Target, an AbiEi antitoxin transcriptional regulator from Actinomycetota: MPGDRQLLRQSLYRLAAGQAGYFTAAQAIEIGYSYQAQKHHVDHGNWMRVDRGIFRIPEWPTGMNDGLIRWVLWSKNRALVSHDSAAAAHGLGLVNPAKVHLTVPPDFRMDDDVLVLFHRHLPSRDVTAIDGVPITTVLRTAIDTIETHFDEELVASVVADAVDSGAMLLSQLVRRFDELSDEAKPRGERIVNVLGS

Starting antibody Fv: VH: QVQLQQSGAELVKPGASVKISCKASGYDFTDYDINWVKQRPGKGLEWIGQIYPKDGDTNYNGKFKGKATLTADKSSSTAYMQFSSLTSEDSAVYFCARNADIIFYILAYWGQGTTLTVSS VL: DIQMTQTTSSLSASLGDRVSISCRASQDVNNLLNWYQQKPDGTVKLLIHYASSLESGVPSRFSGSGFGTDYSLTITNLEQEDIATYFCQQAYGELWTFGAGTKLEIK

Predicted starting complex, target first:
């Protein structure tokens, strides 16, 4: 029935709208697309295959962070964007990561050569989203940058941009310094002293 | 099998204190947050706060800060919520709930609820 | 605070029907939106997280959709066991908030 096919497409497009044009094979099954129908749509160019079981609508408008949501979907929604990828997505500093940085649960077992995975618990206050992409907050991202980068000019650029954007106060950052390793805490203190003077 | 077993119903007078327990089993109690939720008839659900049992870190809804105190006992795998200075507005069903996933999943496993009645 | 609105407080339907329950946020919640089922005996169960991701063990006749401020839970082929109250909840803000619930009854 033509109406039934149009209802499936409308449902698919509503789903894709929240995922930057991406969707999974499992999500398509839930809407009503058999695996045969999925193959048909890929073969006829109606859907782009971007990974095993992950598709994108070709005509979907390109957004700045589109490539990140595919990896959240790859993780079956168990990952969030963090560290250098979160800094870049928040527009903080001069960070330009070669790989996609994700924070995943401690028991997460998948991997990929283009990813850097950080296995840890994060409290709910450290998680937010940009354009439907789960991501660490600016404050958490700043803490992670201090922990993982030795280049203090790079770290200072991230912290300065976080403060200048209004998303974070230096006092909020200092209150989180007991989360830093013994090696990273003096680095954080130096950065805050430079920026606060 | 993850299970959260809550303490039984409480009937108390205004101005009293009460402590509600949530005993966890079927998983490592220290690895997941325990959240607390209030349900009043007709008012829906309100998130009270969460505790991470490994280190005792808490995060409260500002409305409940100073009213509710969240603690956890790692040796008994039990989370607690204590109220002070009870009023009739505190009459509700209270749930504990655990995340399905450490980072992202919210309130995947729920206790059976504890009914609190504050009545003169 | 982010307010969650479920405009329909109760809904009656027949076995086998398809129903949709709406949830609107006062601001964009970036798909950090969950759906819960509360049975008449008071037990609560997570159905959907991240707007559309179905929890393990939840029947495939449940689905979630939406983005931005507008979300919905759809139930197809209604069964007697679907008698419940359904709540949406946002996890985008630091203060998590719930809708007031939509009570589903089967005629």
């Amino acid at each position: 029935m033509p109406g039934d096919r149009q209802l499936l497409r409308q449902s698919l497009y509503r789903l894709a709208a929240g995922q930057a044009g991406y969707f999974t094979a499992a999500q398509a099954i839930e809407i009503g697309y058999s695996y045969q129908a999925q193959k048909h749509h890929v073969d006829h160019g109606n859907w782009m295959r971007v990974d095993r079981g992950i598709f994108r609508i070709p005509e979907w408008p390109t957004g700045m962070n589109d490539g990140l949501i595919r990896w959240v979907l790859w993780s079956k929604n168990r990952a969030l964007v963090s560290h250098d990828s979160a800094a870049a997505a928040h527009g903080l500093g001069l960070v330009n990561p070669a790989k996609v940085h994700l924070t995943v649960p401690p028991d997460f077992r998948m991997d990929d050569d283009v990813l850097v995975l950080f296995h840890r618990h994060l409290p709910s206050r450290d998680v937010t989203a940009i354009d439907g992409v789960p991501i660490t907050t600016v404050l958490r991202t700043a803490i992670d940058t201090i922990e993982t980068h030795f280049d203090e000019e790079l770290v200072a650029s991230v912290v300065a941009d976080a403060v200048d954007s209004g998303a974070m106060l230096l006092s909020q950052l200092v209150r989180r310094f007991d989360e830093l390793s013994d090696e990273a805490k003096p680095r954080g203190e130096r950065i805050v002293n430079v920026l606060g003077s | 099998q993850v299970q959260l077993q809550q303490s039984g119903a409480e009937l108390v007078k205004p101005g009293a204190s009460v402590k509600i327990s949530c005993k966890a089993s079927g998983y490592d109690f220290t690895d997941y947050d325990i959240n607390w939720v209030k349900q009043r008839p007709g008012k829906g659900l309100e998130w009270i706060g969460q505790i991470y049992p490994k280190d005792g870190d808490t995060n409260y809804n500002g409305k409940f800060k100073g009213k509710a105190t969240l603690t956890a006992d790692k040796s008994s795998s039990t989370a607690y919520m204590q109220f002070s200075s009870l009023t009739s507005e505190d009459s509700a069903v209270y749930f504990c709930a655990r995340n399905a996933d450490i980072i992202f999943y919210i309130l995947a496993y729920w206790g059976q609820g504890t009914t609190l009645t504050v009545s003169s | 605070d982010i307010q969650m609105t479920q405009t329909t407080s109760s809904l009656s339907a027949s076995l086998g029907d398809r129903v949709s329950i709406s949830c609107r946020a006062s601001q964009d919640v970036n798909n950090l939106l969950n759906w819960y089922q509360q049975k008449p005996d008071g037990t609560v169960k997570l159905l959907i997280h991240y707007a559309s991701s179905l929890e393990s063990g939840v029947p495939s006749r449940f689905s979630g959709s939406g983005f931005g401020t507008d979300y919905s839970l759809t139930i197809t082929n209604l069964e007697q066991e679907d008698i419940a109250t359904y709540f949406c909840q946002q996890a985008y803000g630091e203060l998590w908030t719930f809708g007031a619930g939509t009570k589903l009854e089967i005629k």

Binder residues are prefixed VH or VL and numbered sequentially along each chain; unprefixed residues belong to the target. At the start, VH met the stretch from H121 to V127 and the surface around R78, L80 and P105, while VL met G18, N77 and the turn between A129 and P134. All structures and outcomes were computed by a model, and none was measured. Each round mutated the best design so far, called the reference, and was compared with it.

## Round 1: four positions across both chains

The first variant was VH Y52M + VH I103K + VH Y105F + VL L32W. VH Y52 had rested on H121, VH I103 on L80 and T103 to P105, and VL L32 on A129; VH Y105 had no stable contact. Predicted affinity decreased sharply, and no reliable pose emerged. A lysine on a largely nonpolar patch near R78 was one plausible cause, but the mutations could not be separated.

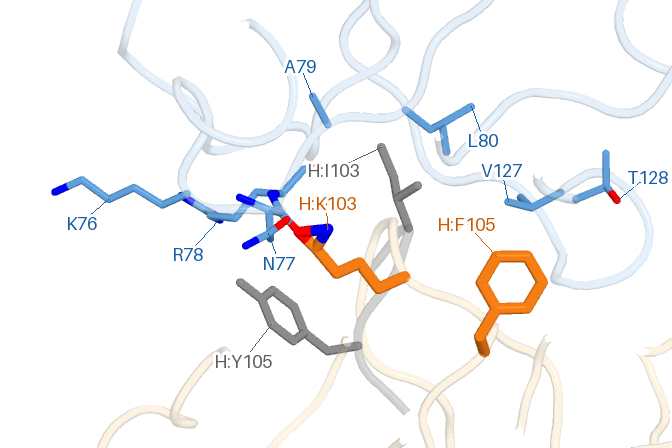
VH I103K and VH Y105F near N77, R78, L80 and V127, with old side chains gray, new ones orange and target residues blue. These views use one predicted model apiece and draw its polar contacts as dashes; the text follows the consensus of the predictions, so the two can differ.

## Round 2: VH 101

VH D101G removed a CDR-H3 aspartate that formed a salt bridge with R78 and touched P105. The result was a predicted loss, with no dependable pose. Glycine probably deprived R78 of its charge partner and may have loosened the loop.

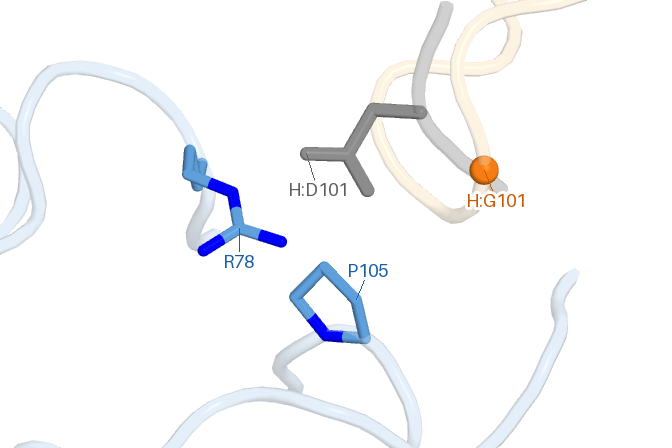
VH D101G laid onto the earlier pose, beside R78 and P105.

## Round 3: VH 102

VH I102D put an acid in place of an isoleucine lying against H121. A large predicted loss followed, and the model could not place the binder confidently. In this version of the loop, a second carboxylate beside VH D101 may have been a poor substitute for nonpolar contact.

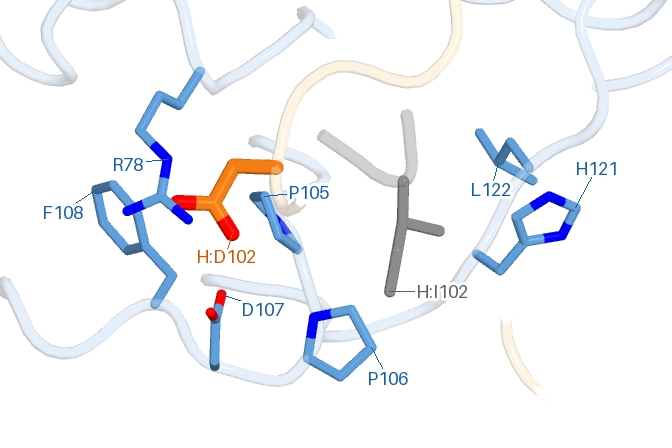
VH I102D laid onto the earlier pose, near R78, P105, D107 and H121.

## Round 4: VH 52

VH Y52R replaced the CDR-H2 ring that leaned on H121. Predicted affinity decreased steeply, again without a trustworthy pose. Arginine gave up aromatic packing and brought positive charge toward the region of R125, either of which could have mattered. The starting design remained the reference.

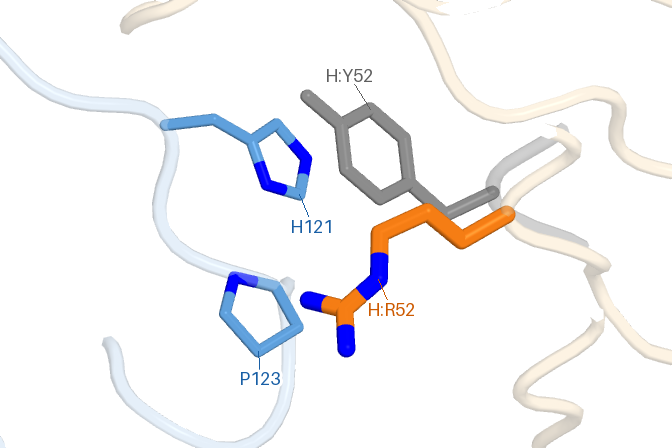
VH Y52R laid onto the earlier pose, near H121 and P123.

## Round 5: VH 57

VH D57Y exchanged the CDR-H2 aspartate that formed a salt bridge with R125. Predicted affinity increased, and the variant became the reference. The tyrosine packed against R125, while VH I103 picked up N77. An aromatic face can lie along an arginine side chain, which may have been worth more than an exposed ion pair.

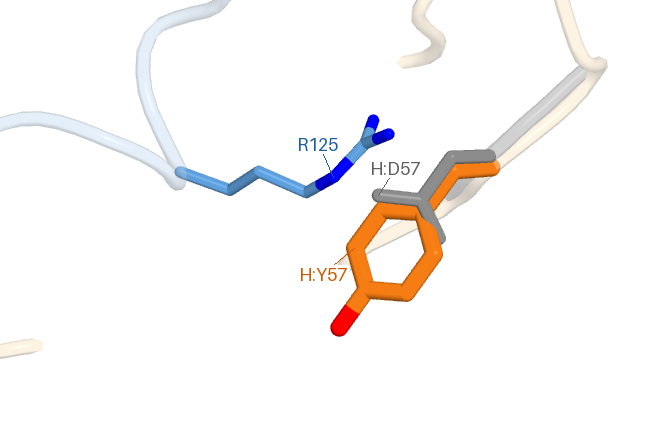
VH D57Y beside R125, with the old binder laid onto the new pose.

## Round 6: VH 107 and VL 30

In VH L107I + VL N30S, the leucine had no lasting target contact, and the CDR-L1 asparagine lay against D131. The pair brought a predicted gain and was carried forward. VH I107 stayed off the target and VL S30 only grazed D131 and G132; VL F67 gained R14 as VL Y50 lost its packing on G132. These contacts did not clearly explain the gain.

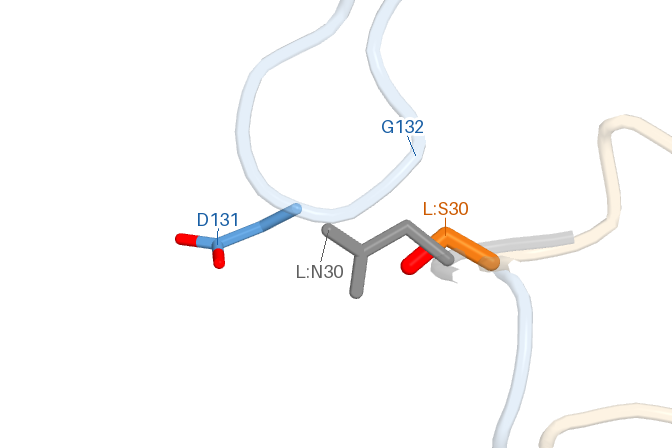
VL N30S next to D131 and G132.

## Round 7: VH 57 and VH 104

VH Y57S + VH F104I replaced two aromatics, the first packed on R125 and the second on S124 and V127. The predicted loss was large. VH S57 hydrogen-bonded to R125, and VH I104 touched L122 to S124 and V127. Smaller side chains apparently could not stand in for the rings, although the share of each was unknown.

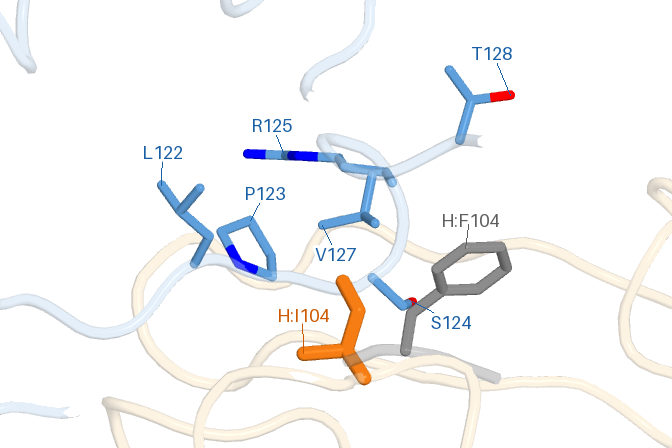
VH F104I beside L122, P123, S124 and V127.

## Round 8: three CDRs

Next came VH Y52I + VH D55E + VH I103D + VL Y50L. In the reference, VH Y52 touched P123, VH D55 paired with R125, and VH I103 lay on R78. VL Y50 packed on N77 and P134 and hydrogen-bonded to the G132 backbone. Predicted affinity decreased greatly, and no credible pose was found. Removing two interface tyrosines may have contributed, but no mutation was isolated.

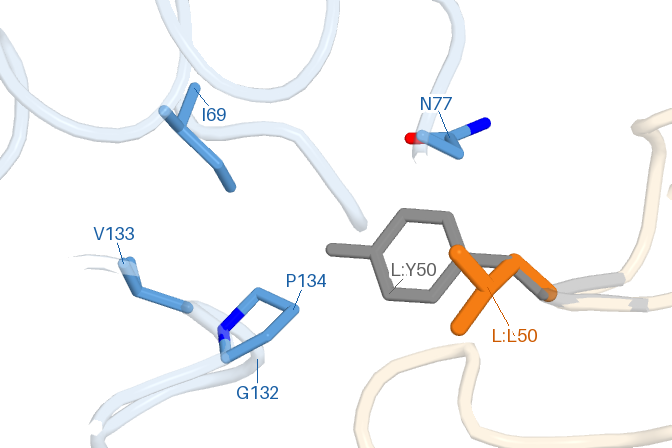
VL Y50L laid onto the earlier pose, near N77, G132 and P134.

## Round 9: four CDR-H3 positions

VH A100S + VH I102D + VH I103Y + VH Y105L rewrote much of the loop. VH A100 had no stable contact, VH I102 by now covered L80 and T103 to P105, VH I103 met R78, and VH Y105 brushed P134. The set produced a predicted gain and became the reference.

The pose shifted. VH D102 formed a salt bridge with R78, despite lying near the like-charged D107. VH Y103 packed on N77 and R78, VH L105 on S124 and V127, and VH F104 reached L80, while VH S100 stayed off the target. VH N99 hydrogen-bonded to S124 in place of VH Q50. The aspartate that was costly alone in round 3 thus seemed to depend on its surroundings, and the credit belonged to the set.

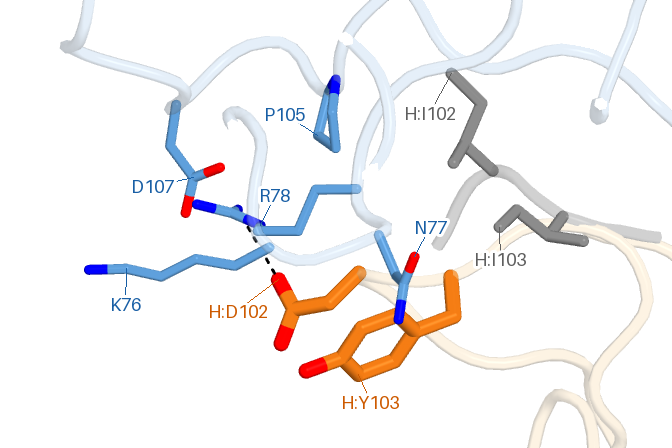
VH I102D and VH I103Y near N77, R78, P105 and D107, with the old binder laid onto the new pose.

## Round 10: VH 104

VH F104Y added a hydroxyl to the ring seated against A79, L80 and V127. Predicted affinity decreased. The tyrosine kept only L80, VH Y103 lost R78, and the S124 hydrogen bond reverted to VH Q50. This nonpolar patch probably accommodated the hydroxyl poorly, displacing the loop.

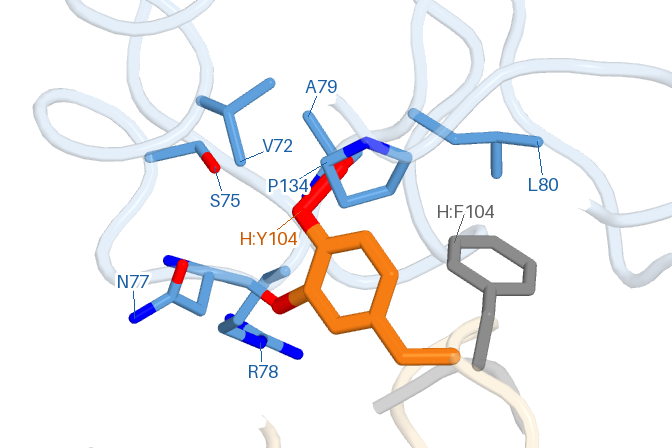
VH F104Y among N77, R78, A79, L80 and P134.

## Round 11: VH 99

VH N99D charged the side chain that hydrogen-bonded to S124. Predicted affinity was essentially unchanged, so the reference stood. The aspartate only skimmed H121 and S124, but VH Q50 bonded to S124 instead, which may have compensated.

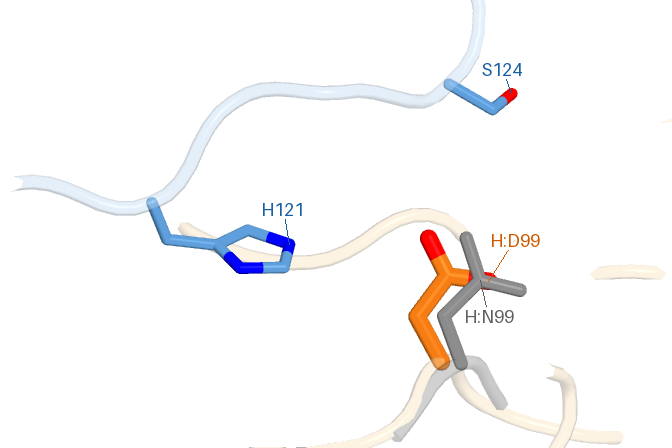
VH N99D near H121 and S124.

## Round 12: VL 52

VL S52M lengthened a CDR-L2 residue in marginal contact with L15, Q27 and E30. There was no appreciable predicted gain or loss, and the serine was retained. Methionine packed on Q27 and E30, but covering these polar side chains at the rim seemingly added little.

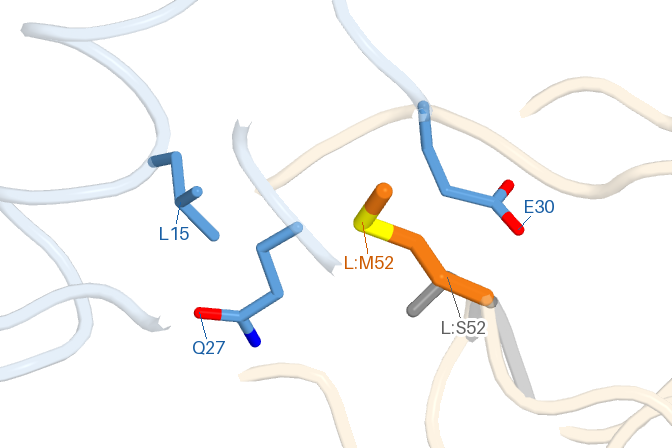
VL S52M near L15, Q27 and E30, with the old binder laid onto the new pose.

## Round 13: VH 106

VH I106V trimmed a CDR-H3 residue with no persistent target contact. Predicted affinity increased, making this the new reference. The valine also stayed off the target, yet VL H49 gained a hydrogen bond to N77 and VL Y50 packed on P134. VH D102 moved clear of D107, and two VH contacts with H121 and P123 lapsed. The effect was presumably indirect, through the seating of the loop.

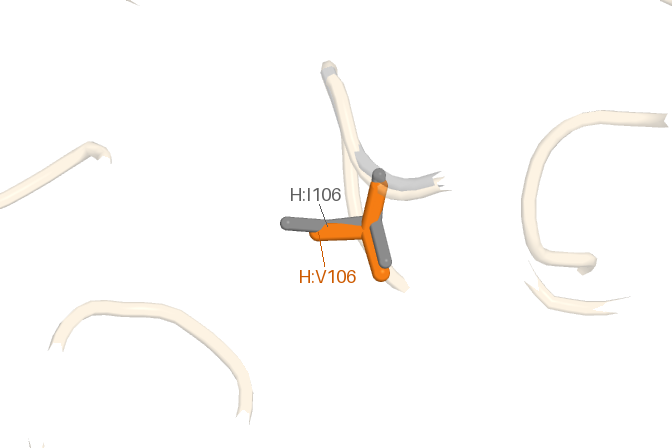
VH I106V, with no target residue close enough to be drawn.

## Round 14: VL 54

VL L54N made polar a CDR-L2 residue that scarcely reached E30. The prediction for affinity stayed about level, and the mutation was not kept. Asparagine was equally distant, suggesting a peripheral position, although VL S30 gained a hydrogen bond to the D131 backbone.

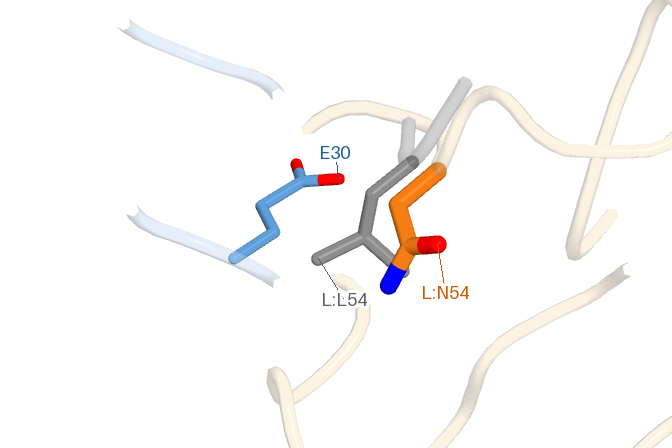
VL L54N near E30.

## Round 15: VH 105 and VL 30

VH L105Y + VL S30N restored two starting residues. The leucine had packed on S124 and V127, and the serine on A129. A predicted loss resulted. VL N30 kept A129 and hydrogen-bonded to the D131 and G132 backbone, while VH Y105 met V127 and P134 and VH N99 lost S124. Weaker engagement of S124 by CDR-H3 may have outweighed the added bonds, though neither reversion was tested alone.

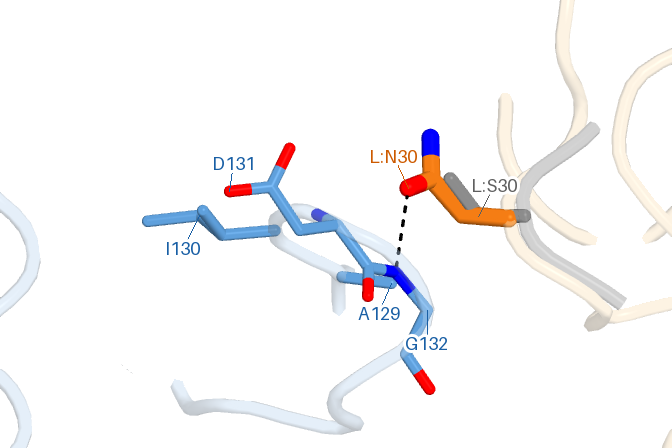
VL S30N beside A129, D131 and G132.

## The final design and its target

The best design was that of round 13: VH: QVQLQQSGAELVKPGASVKISCKASGYDFTDYDINWVKQRPGKGLEWIGQIYPKDGYTNYNGKFKGKATLTADKSSSTAYMQFSSLTSEDSAVYFCARNSDDYFLVIAYWGQGTTLTVSS VL: DIQMTQTTSSLSASLGDRVSISCRASQDVSNLLNWYQQKPDGTVKLLIHYASSLESGVPSRFSGSGFGTDYSLTITNLEQEDIATYFCQQAYGELWTFGAGTKLEIK

It carried VH D57Y + VH A100S + VH I102D + VH I103Y + VH Y105L + VH I106V + VH L107I + VL N30S. Its predicted affinity was far above that of the start, and its interface was modelled with confidence.

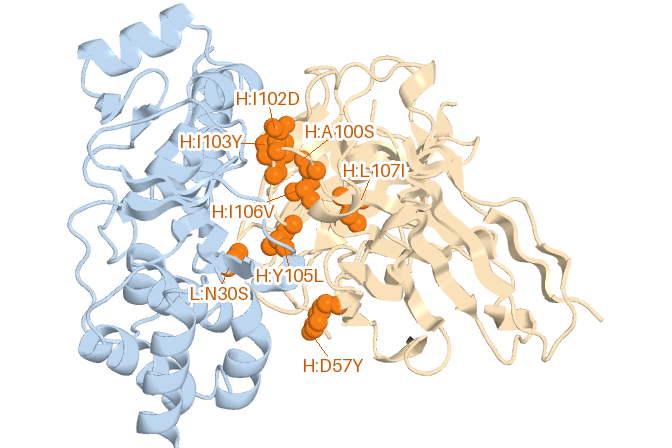
The final complex, with the target pale blue, the binder pale orange and side chains differing from the start as orange spheres.

The predictions favored meeting each of two target arginines with an acid and an aromatic ring: VH D102 and VH Y103 at R78, and VH D55 and VH Y57 at R125. Between them, L80 and V127 suited the nonpolar VH F104 and VH L105, while S124 took hydrogen bonds from VH D33 and VH N99. VL held N77 through VL H49, VL Y50 and VL S53, and covered A129 with VL S30 and VL L32. A slightly smaller side chain at VH 106 was also favored.

The predictions disfavored replacing VH Y52, adding a hydroxyl at VH 104, and altering VH 101 or VH 102 alone in the starting loop. Extra contact at the rim near Q27 and E30 brought no predicted benefit.